# Nanobody design against trehalose 6-phosphate phosphatase

The target is trehalose 6-phosphate phosphatase from Chloroflexota.

Target sequence, possibly one domain of the protein: MPYAFDRLALVREVLGRSPLGLITDVDGTISEIAPTPREARVSPLCRRYLTFLCRHLALVAVVSGRSAAEVRDMLGVGGVVYIGNHGLERWIKNQAELSNNAPDYSGMIKSALEELSSRLSAEGVTIENKGLSLTIHYRLSPEPEMAEREILSAVAASDRAKDLRVVRGRLALNLLPPVEVNKGTAVLDLIRDYGLQGGLYLGDDLTDIDAFRAVRSTSRSSKFRGFAIGVTSAEMPEGLVREADLTLNGVSDVERFLRWLSQNVPRLD

Starting nanobody (VHH), numbered sequentially along the chain: QLQLVESGGGLVQAGGSMRLSCAASRNVRNYELGWHRQAPGKQRELVAKIWGGITDYADSVKGRFTISRDNTKNTVYLQMNSLKVEDTAVYYCAAEFSYSVNVYWGQGTQVTVSS

Modelled complex:
């Protein structure tokens, strides 16, 4: 897949379309991966570029595996549409609200957490409660491959957790409600709701491939034109580059790209 | 739960053609749909997959097999042309929402290619 800075003429063609949207993940895309989620930061320059873009684009949105509240607090940019919990919720009117009229599965998630907390006590294995999903982290396990198998076995054996969808992340397993919502469905909803005719999606992980597919399929089947941009790294999942239209080299490159966008998008003033 | 039912398998001469169908019990528009196969004594392998009109094929079948879907019928198809004896396998329909570890599978249908 071509490097985005080698294909800026193609990107400019998308920037000429209106309404125009920028949709991005956070972790591994506009924020370096940190040892813990609370340590992850978005640079002041990146926040400045996103603030500027919010003034001139029809949409600037974040679609994250983090809760909507957490990603909103982490980024702190007004005018951004925040989609959290892998597409399950959106930050609206100072609170998180369920997306797509999905049933409230928070009780099911809480019940699964209670059972799994008593069963998953191995070194380096922790459970993050995100309200509408769980993430079981095992990066710090002395044997991550064995930890993954043990976690999958425990989930499959749990009456409270066995019906949750299990989606792999970066040395982590996401347990999601049994509802057909992901980053791709969130992107499709944003394209529809904002009437986008042009768009860019930035992402770095397996769950972003769903969003890449949404952008690329919509470009093939409608007047919408967009690019899926894969942010490459040493830890990138197999297939990320294959599913992208363009690539960028890590978070520092994303910052350079946001600067370029800020200099090249049509001004609304 | 999503149910998948394959049909269209059977016996065919080498060089011949065959079309497999897989009907889903409900709307699968947002699913990645695919065909896998398992030959005797071998592990199950991906044959073809489709999402949003974008297709991917195993190297061994490129140019001979075509995957397609009809979302109005919740059905995925595998058109197999220029069949070879080594294409003999049980063919399984698969449906996956996101990159979930839990994939829905059909029961499988036998394809036997005779020389």
């Amino acid at each position: 897949m071509p490097y985005a800075f080698d294909r800026l003429a193609l990107v400019r063609e998308v920037l000429g379309r209106s309404p125009l949207g920028l949709i991005t993940d956070v972790d591994g895309t506009i924020s370096e991966i940190a040892p813990t989620p609370r340590e992850a930061r978005v640079s002041p320059l990146c926040r400045r570029y996103l603030t500027f873009l919010c003034r001139h684009l029809a949409l600037v949105a974040v679609v994250s595996g983090r809760s909507a509240a957490e990603v909103r607090d982490m980024l702190g940019v007004g005018g951004v549409v925040y989609i959290g919990n892998h597409g399950l919720e959106r930050w609206i009117k100072n609170q998180a609200e369920l997306s797509n009229n999905a049933p409230d599965y928070s009780g099911m998630i809480k019940s699964a957490l209670e059972e799994l907390s008593s069963r998953l006590s191995a070194e380096g294995v922790t459970i993050e409660n995100k309200g509408l999903s769980l993430t079981i982290h095992y990066r710090l396990s002395p044997e991550p491959e064995m930890a993954e198998r043990e976690i999958l076995s425990a989930v499959a054996a749990s009456d409270r957790a066995k019906d949750l969808r299990v989606v792999r992340g970066r040395l982590a397993l996401n347990l999601l409600p049994p509802v057909e919502v992901n980053k791709g469905t969130a992107v499709l909803d944003l394209i529809r709701d904002y009437g986008l005719q042009g768009g860019l999606y930035l992402g770095d992980d397996l769950t972003d491939i769903d969003a890449f597919r949404a952008v690329r399929s919509t470009s093939r089947s409608s007047k919408f034109r967009g690019f899926a941009i894969g942010v490459t790294s040493a830890e990138m999942p197999e297939g990320l580059v294959r599913e992208a239209d363009l690539t960028l080299n890590g978070v520092s490159d994303v910052e350079r790209f946001l600067r370029w966008l800020s200099q090249n998008v049509p001004r609304l003033d | 739960q999503l149910q998948l039912v394959e049909s269209g398998g059977g016996l065919v001469q080498a060089g011949g053609s065959m079309r497999l169908s897989c009907a889903a019990s409900r709307n699968v528009r947002n699913y990645e749909l695919g065909w896998h196969r398992q030959a005797p004594g071998k592990q199950r392998e991906l044959v073809a997959k489709i999402w949003g009109g974008i297709t991917d094929y195993a190297d061994s079948v490129k140019g001979r097999f075509t995957i397609s879907r009809d979302n109005t019928k919740n059905t995925v198809y595998l058109q197999m042309n220029s069949l070879k004896v080594e294409d003999t396998a049980v063919y399984y329909c698969a449906a996956e929402f996101s990159y979930s570890v839990n994939v829905y599978w059909g029961q499988g249908t036998q394809v036997t290619v005779s020389s």

All structures and binding outcomes here come from computation rather than measurement.

## The CDR loops at target Glu180 and Ser217

Trial 1 makes the replacements Y31F/G52Y, and predicted affinity falls sharply. In the starting binder, Tyr31 of CDR1 lies against target Glu180 and hydrogen-bonds to it, while Gly52 of CDR2 just grazes target Ser217. Phenylalanine removes the hydroxyl at 31, and tyrosine puts a large ring at 52, beside a target helix. Either could be costly, but the variant has no reliable modelled pose to inspect.

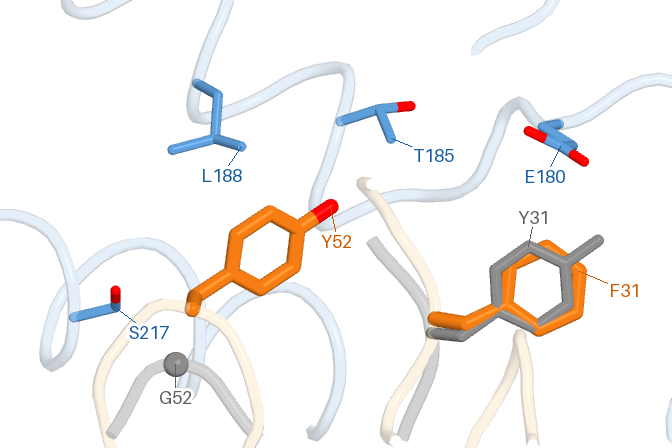
Y31F/G52Y near target Glu180, Thr185, Leu188 and Ser217, with old side chains in gray, new ones in orange and target residues in blue. Each close-up shows one of several predicted models, with close polar atoms joined by dashes; some don't hold up in repeat predictions, and the text doesn't count them.

Trial 2 tests G52L alone, which ranks far below the starting design. The leucine variant cannot be placed on the target with confidence, so its contacts are unknown. Since glycine makes so little contact here, its value probably lies in its small size or in the backbone shape it allows CDR2.

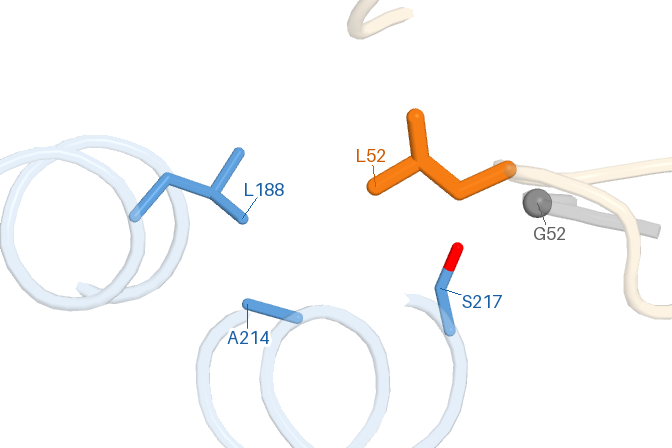
G52L beside target Leu188, Ala214 and Ser217.

Trial 3, R26H/F97Y, is strongly disfavored by the calculation. Binder Arg26 in CDR1 forms a salt bridge with target Glu180, and Phe97 in CDR3 nestles among target Arg165, Glu180, Val181, Asn182 and Thr185. A shorter, mostly neutral histidine may fail to keep the bridge, and a tyrosine hydroxyl may not fit. No dependable structure emerges, and the two effects cannot be separated.

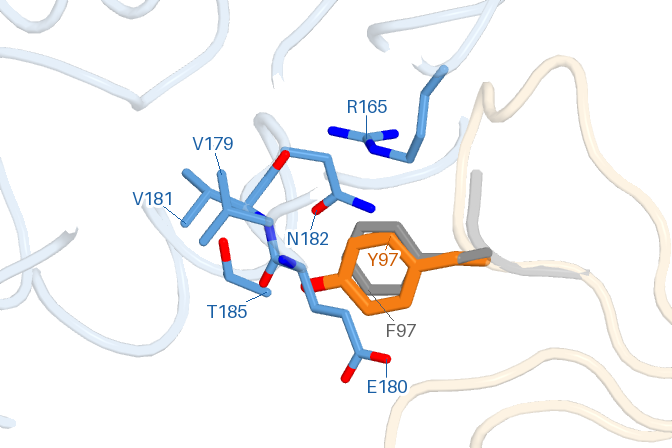
F97Y, laid onto the earlier design's pose, among target Arg165, Val179, Glu180, Val181, Asn182 and Thr185.

## The target's Arg165 strand and the helix facing CDR2

Trial 4 introduces I54L/S100D, and computed binding goes up. Binder Ser100 in CDR3 hydrogen-bonds to the backbone of target Val166 and touches Val167; Asp100 instead rests against target Arg165 and forms a salt bridge with it. In CDR2, Ile54 contacts target Arg216 and Arg220, whereas Leu54 keeps only Arg220. Binder Ser98 also loses its hydrogen bond to target Asn182, and binder Tyr99 its packing against target Arg213. The new charge pair plausibly outweighs these losses, although neither replacement is tested alone. Both are carried forward in the best design so far.

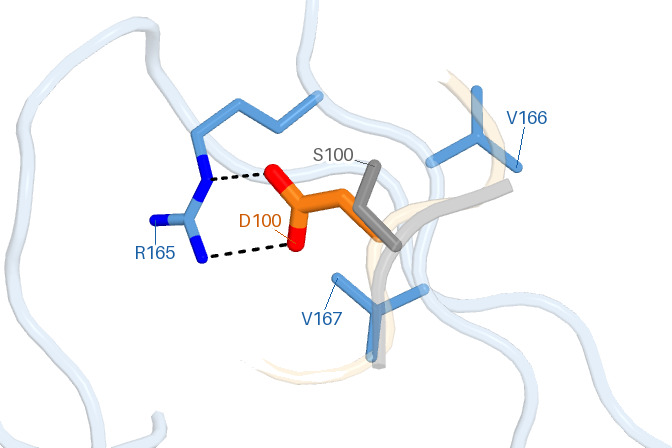
S100D alongside target Arg165, Val166 and Val167.

Trial 5 applies G52L to this new background, where it is predicted to weaken binding. Unlike glycine, Leu52 presses against target Ser217 and makes a backbone hydrogen bond to it. Binder Leu54 gains contact with target Arg213 and Ser217, but binder Trp51 loses its own with Ser217. The added contacts do not explain the decline, which may reflect the cost of rearranging the loop. Gly52 stays.

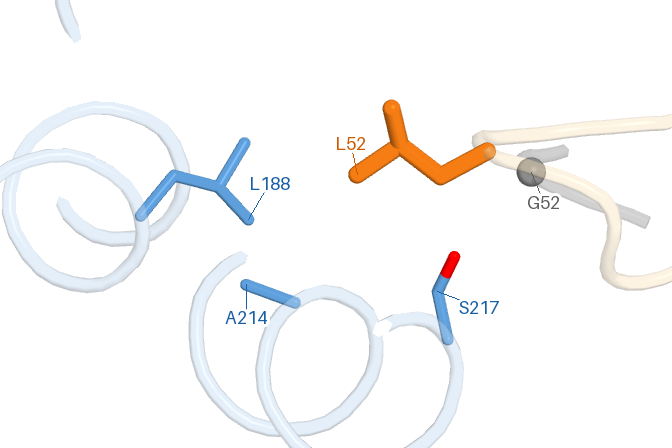
G52L with target Leu188, Ala214 and Ser217.

With G52I/D100S in trial 6, computed binding goes down steeply. Serine gives up the charge that pairs with target Arg165, and isoleucine adds a branched side chain near target Ser217. The calculation settles on no trustworthy pose. Because the starting design has a modelled interface with Ser100, and G52L alone is disfavored, position 52 is a likely contributor.

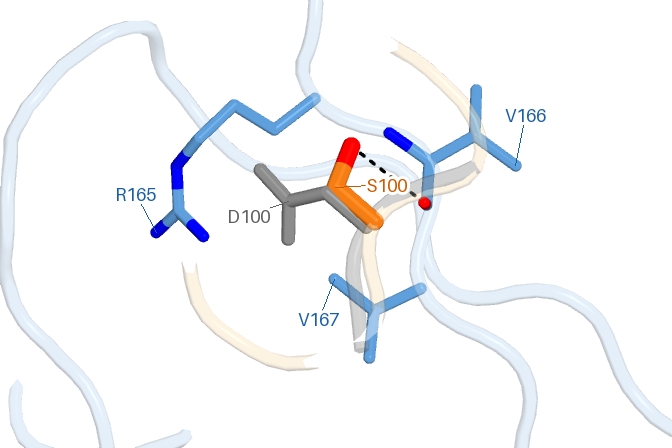
D100S next to target Arg165, Val166 and Val167.

## CDR3 and CDR2 around target Asn182, Asp210 and Arg213

Trial 7, L54Y/F97K, ranks far lower than the best design so far. Beforehand, binder Leu54 touches target Arg220, and binder Phe97 lies against target Arg165 and the Glu180 to Asn182 loop. Lysine might in principle pair with Glu180, but it lacks the broad ring surface and brings a positive charge near Arg165. Tyrosine adds bulk at 54. With the variant's placement uncertain, either replacement could be responsible.

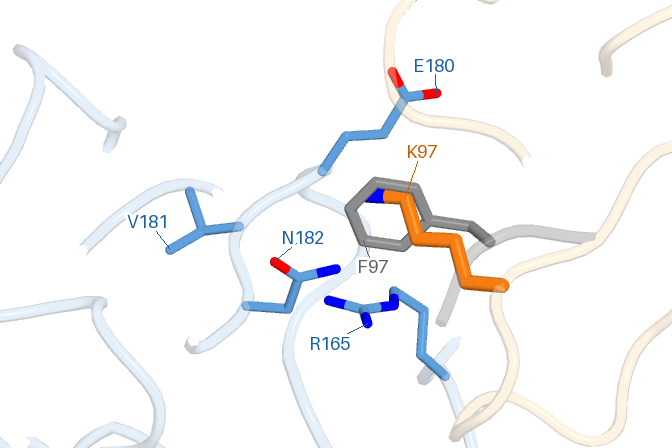
F97K, superimposed on the earlier design's pose, with target Arg165, Glu180, Val181 and Asn182.

Trial 8 makes W51L/Y99H, and predicted affinity is essentially unchanged. Binder Trp51 spans target Arg213, Ala214 and Ser217, while the smaller Leu51 reaches only Arg213. In CDR3, His99 keeps the tyrosine's contacts with target Leu206 and Ile209 and adds hydrogen bonds to the Leu206 backbone and to Asp210. Binder Leu54 also picks up target Arg216. Polar gains may offset lost packing, and neither replacement is kept.

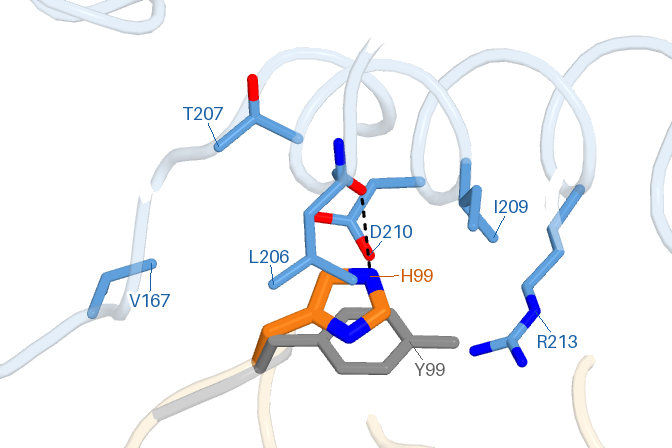
Y99H among target Val167, Leu206, Thr207, Ile209, Asp210 and Arg213.

In trial 9, S98G/Y99T is predicted to strengthen binding. Binder Ser98 touches target Asn182 and hydrogen-bonds to Asp210, whereas Gly98 only brushes the surface. Binder Thr99 gives up the tyrosine's contact with target Leu206, sits against Ile209 and Asp210, and hydrogen-bonds to Asp210 through both backbone and side chain. A short hydroxyl-bearing residue appears to suit this carboxylate, and glycine may help the loop bend toward it, though the credit belongs to the pair. Both replacements enter the best design so far.

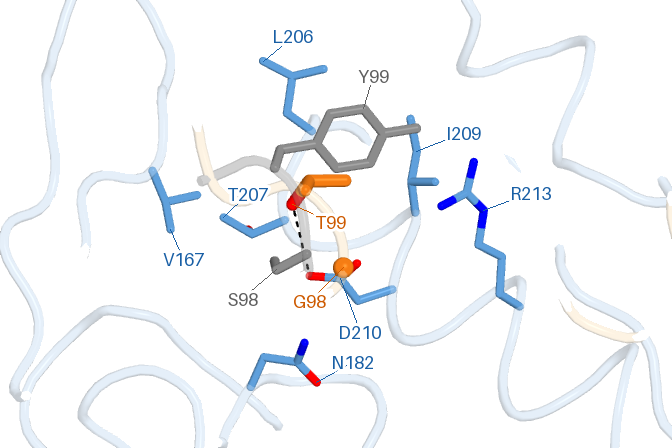
S98G/Y99T facing target Asn182, Leu206, Ile209, Asp210 and Arg213.

Trial 10 brings F97L/V101L and a large fall in predicted affinity. Binder Phe97 covers target Arg165, Glu180 to Asn182, and Thr185. Further along CDR3, Val101 touches target Val166 and Arg168 and shares a backbone-to-backbone hydrogen bond with Val166. The variant yields no convincing pose. Both positions remain hydrophobic, which suggests that shape matters at one or both: leucine is neither flat like phenylalanine nor as inclined to form a strand as valine.

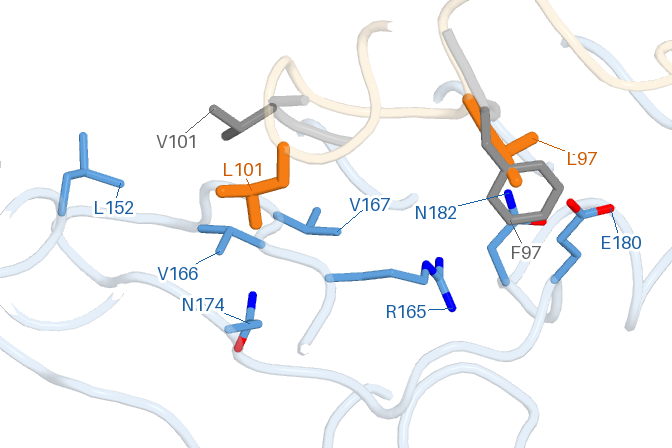
F97L/V101L, laid onto the earlier design's pose, near target Arg165, Val166, Val167, Glu180 and Asn182.

## The CDR2 turn and the CDR3 strand contact

Trial 11 is the single replacement G53V, and predicted affinity rises substantially. Binder Gly53 scarcely reaches target Arg220. Val53 lies against target Ser217, Arg220 and Ser221, and its backbone hydrogen-bonds to Ser217. Its CDR2 neighbors gain as well, Trp51 meeting target Ala214 and Leu54 meeting target Arg213 and Ser217. The valine seems to fill vacant space along the helix and seat the whole turn more closely. It is carried forward.

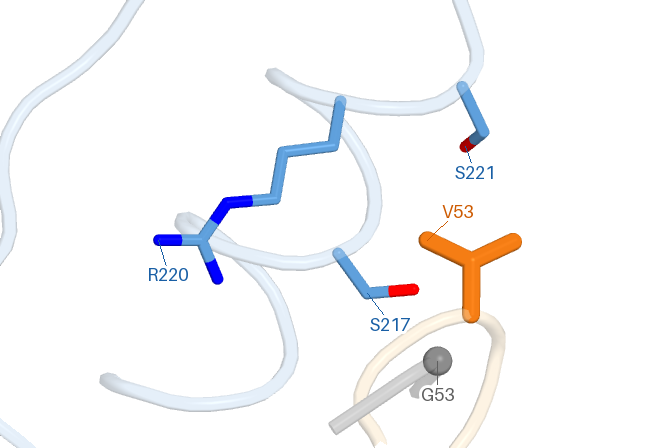
G53V against target Ser217, Arg220 and Ser221.

Trial 12 tests D100V, and computed binding goes down. Binder Val100 touches target Val167 in place of the aspartate's packing and salt bridge with Arg165. The effects spread along CDR3: Thr99 loses its packing and side-chain hydrogen bond with target Asp210, bonding to the Leu206 backbone instead, and binder Val101 loses its backbone bond to target Val166. This isolated replacement suggests that Asp100, which is retained, both supplies a charge pair and keeps its neighbors aligned.

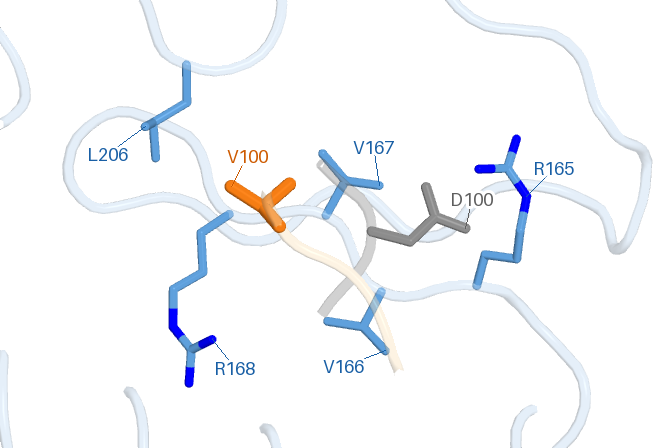
D100V with target Arg165, Val166, Val167, Arg168 and Leu206.

Trial 13 places G52L next to the new Val53, and the calculation strongly disfavors it. Leu52 makes fuller contact with target Ser217 than glycine does, but binder Val53 loses its packing against target Arg220. As in trial 5, contact at 52 comes at a neighbor's expense, consistent with a turn that needs glycine to lie well against the helix.

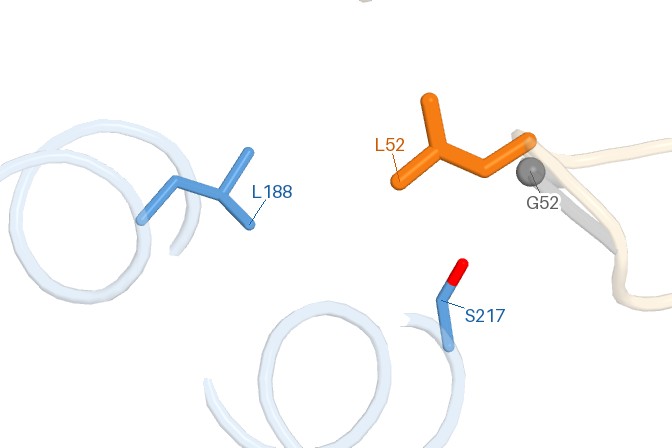
G52L near target Leu188 and Ser217.

Trial 14, G52H/L54K, ranks much lower than the best design so far. Binder His52 rests on target Ser217, but where Leu54 spans target Arg213, Arg216, Ser217 and Arg220, Lys54 only skims Arg220. Binder Asn30 and Trp51 lose contact with target Thr185 and Ala214, respectively. Binder Lys49 no longer sits near the like charge of target Arg213, but any relief is evidently insufficient. Both bulk at 52 and repulsion between Lys54 and the arginine-rich helix may contribute.

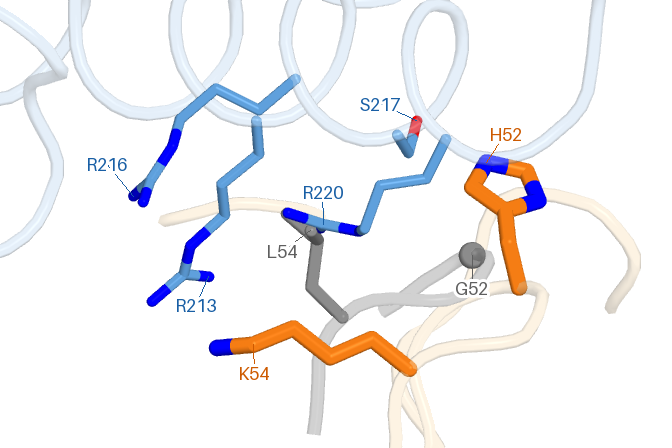
G52H/L54K opposite target Arg213, Arg216, Ser217 and Arg220.

## The whole interface

The best design overall comes from trial 11. It carries G53V/I54L/S98G/Y99T/S100D, ranks far higher than the start and has a confidently predicted interface.

Final sequence: QLQLVESGGGLVQAGGSMRLSCAASRNVRNYELGWHRQAPGKQRELVAKIWGVLTDYADSVKGRFTISRDNTKNTVYLQMNSLKVEDTAVYYCAAEFGTDVNVYWGQGTQVTVSS

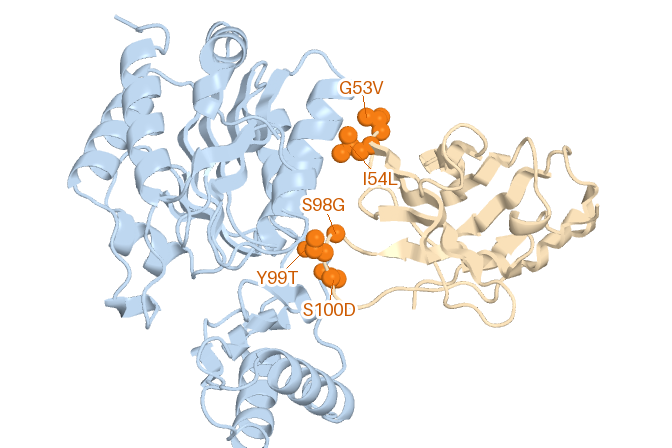
The final complex, with the target in pale blue, the binder in pale orange and side chains that differ from the start as orange spheres.

In CDR3, the predictions favor an acidic residue at 100 facing target Arg165, and a small hydrogen-bonding Thr99, together with Gly98, at target Asp210. They support keeping the Phe97 ring against the target's Glu180 to Asn182 loop and Val101 paired with target Val166. In CDR1, Arg26 and Tyr31 offer target Glu180 a positive charge and a hydrogen bond. Binder positions 26, 31, 97 and 101 are changed only in pairs of replacements, so their individual requirements remain less certain.

In CDR2, the predictions favor compact hydrophobic side chains along the target helix from Arg213 to Ser221, with Val53 the clearest single gain and Leu54 beside it. Trp51 adds packing, although leucine there is tolerated alongside Y99H. Binder Glu32 and Asp56 form modelled salt bridges with target Arg213 and Arg242, respectively, but neither is varied.

The calculation disfavors bulk at binder position 52 in every background tried, as well as loss of the charge at 100. Variants that replace Phe97, or put lysine or tyrosine at 54, also rank far lower, though always with a second replacement present. An added contact is best judged by what happens to its neighbors in the same loop.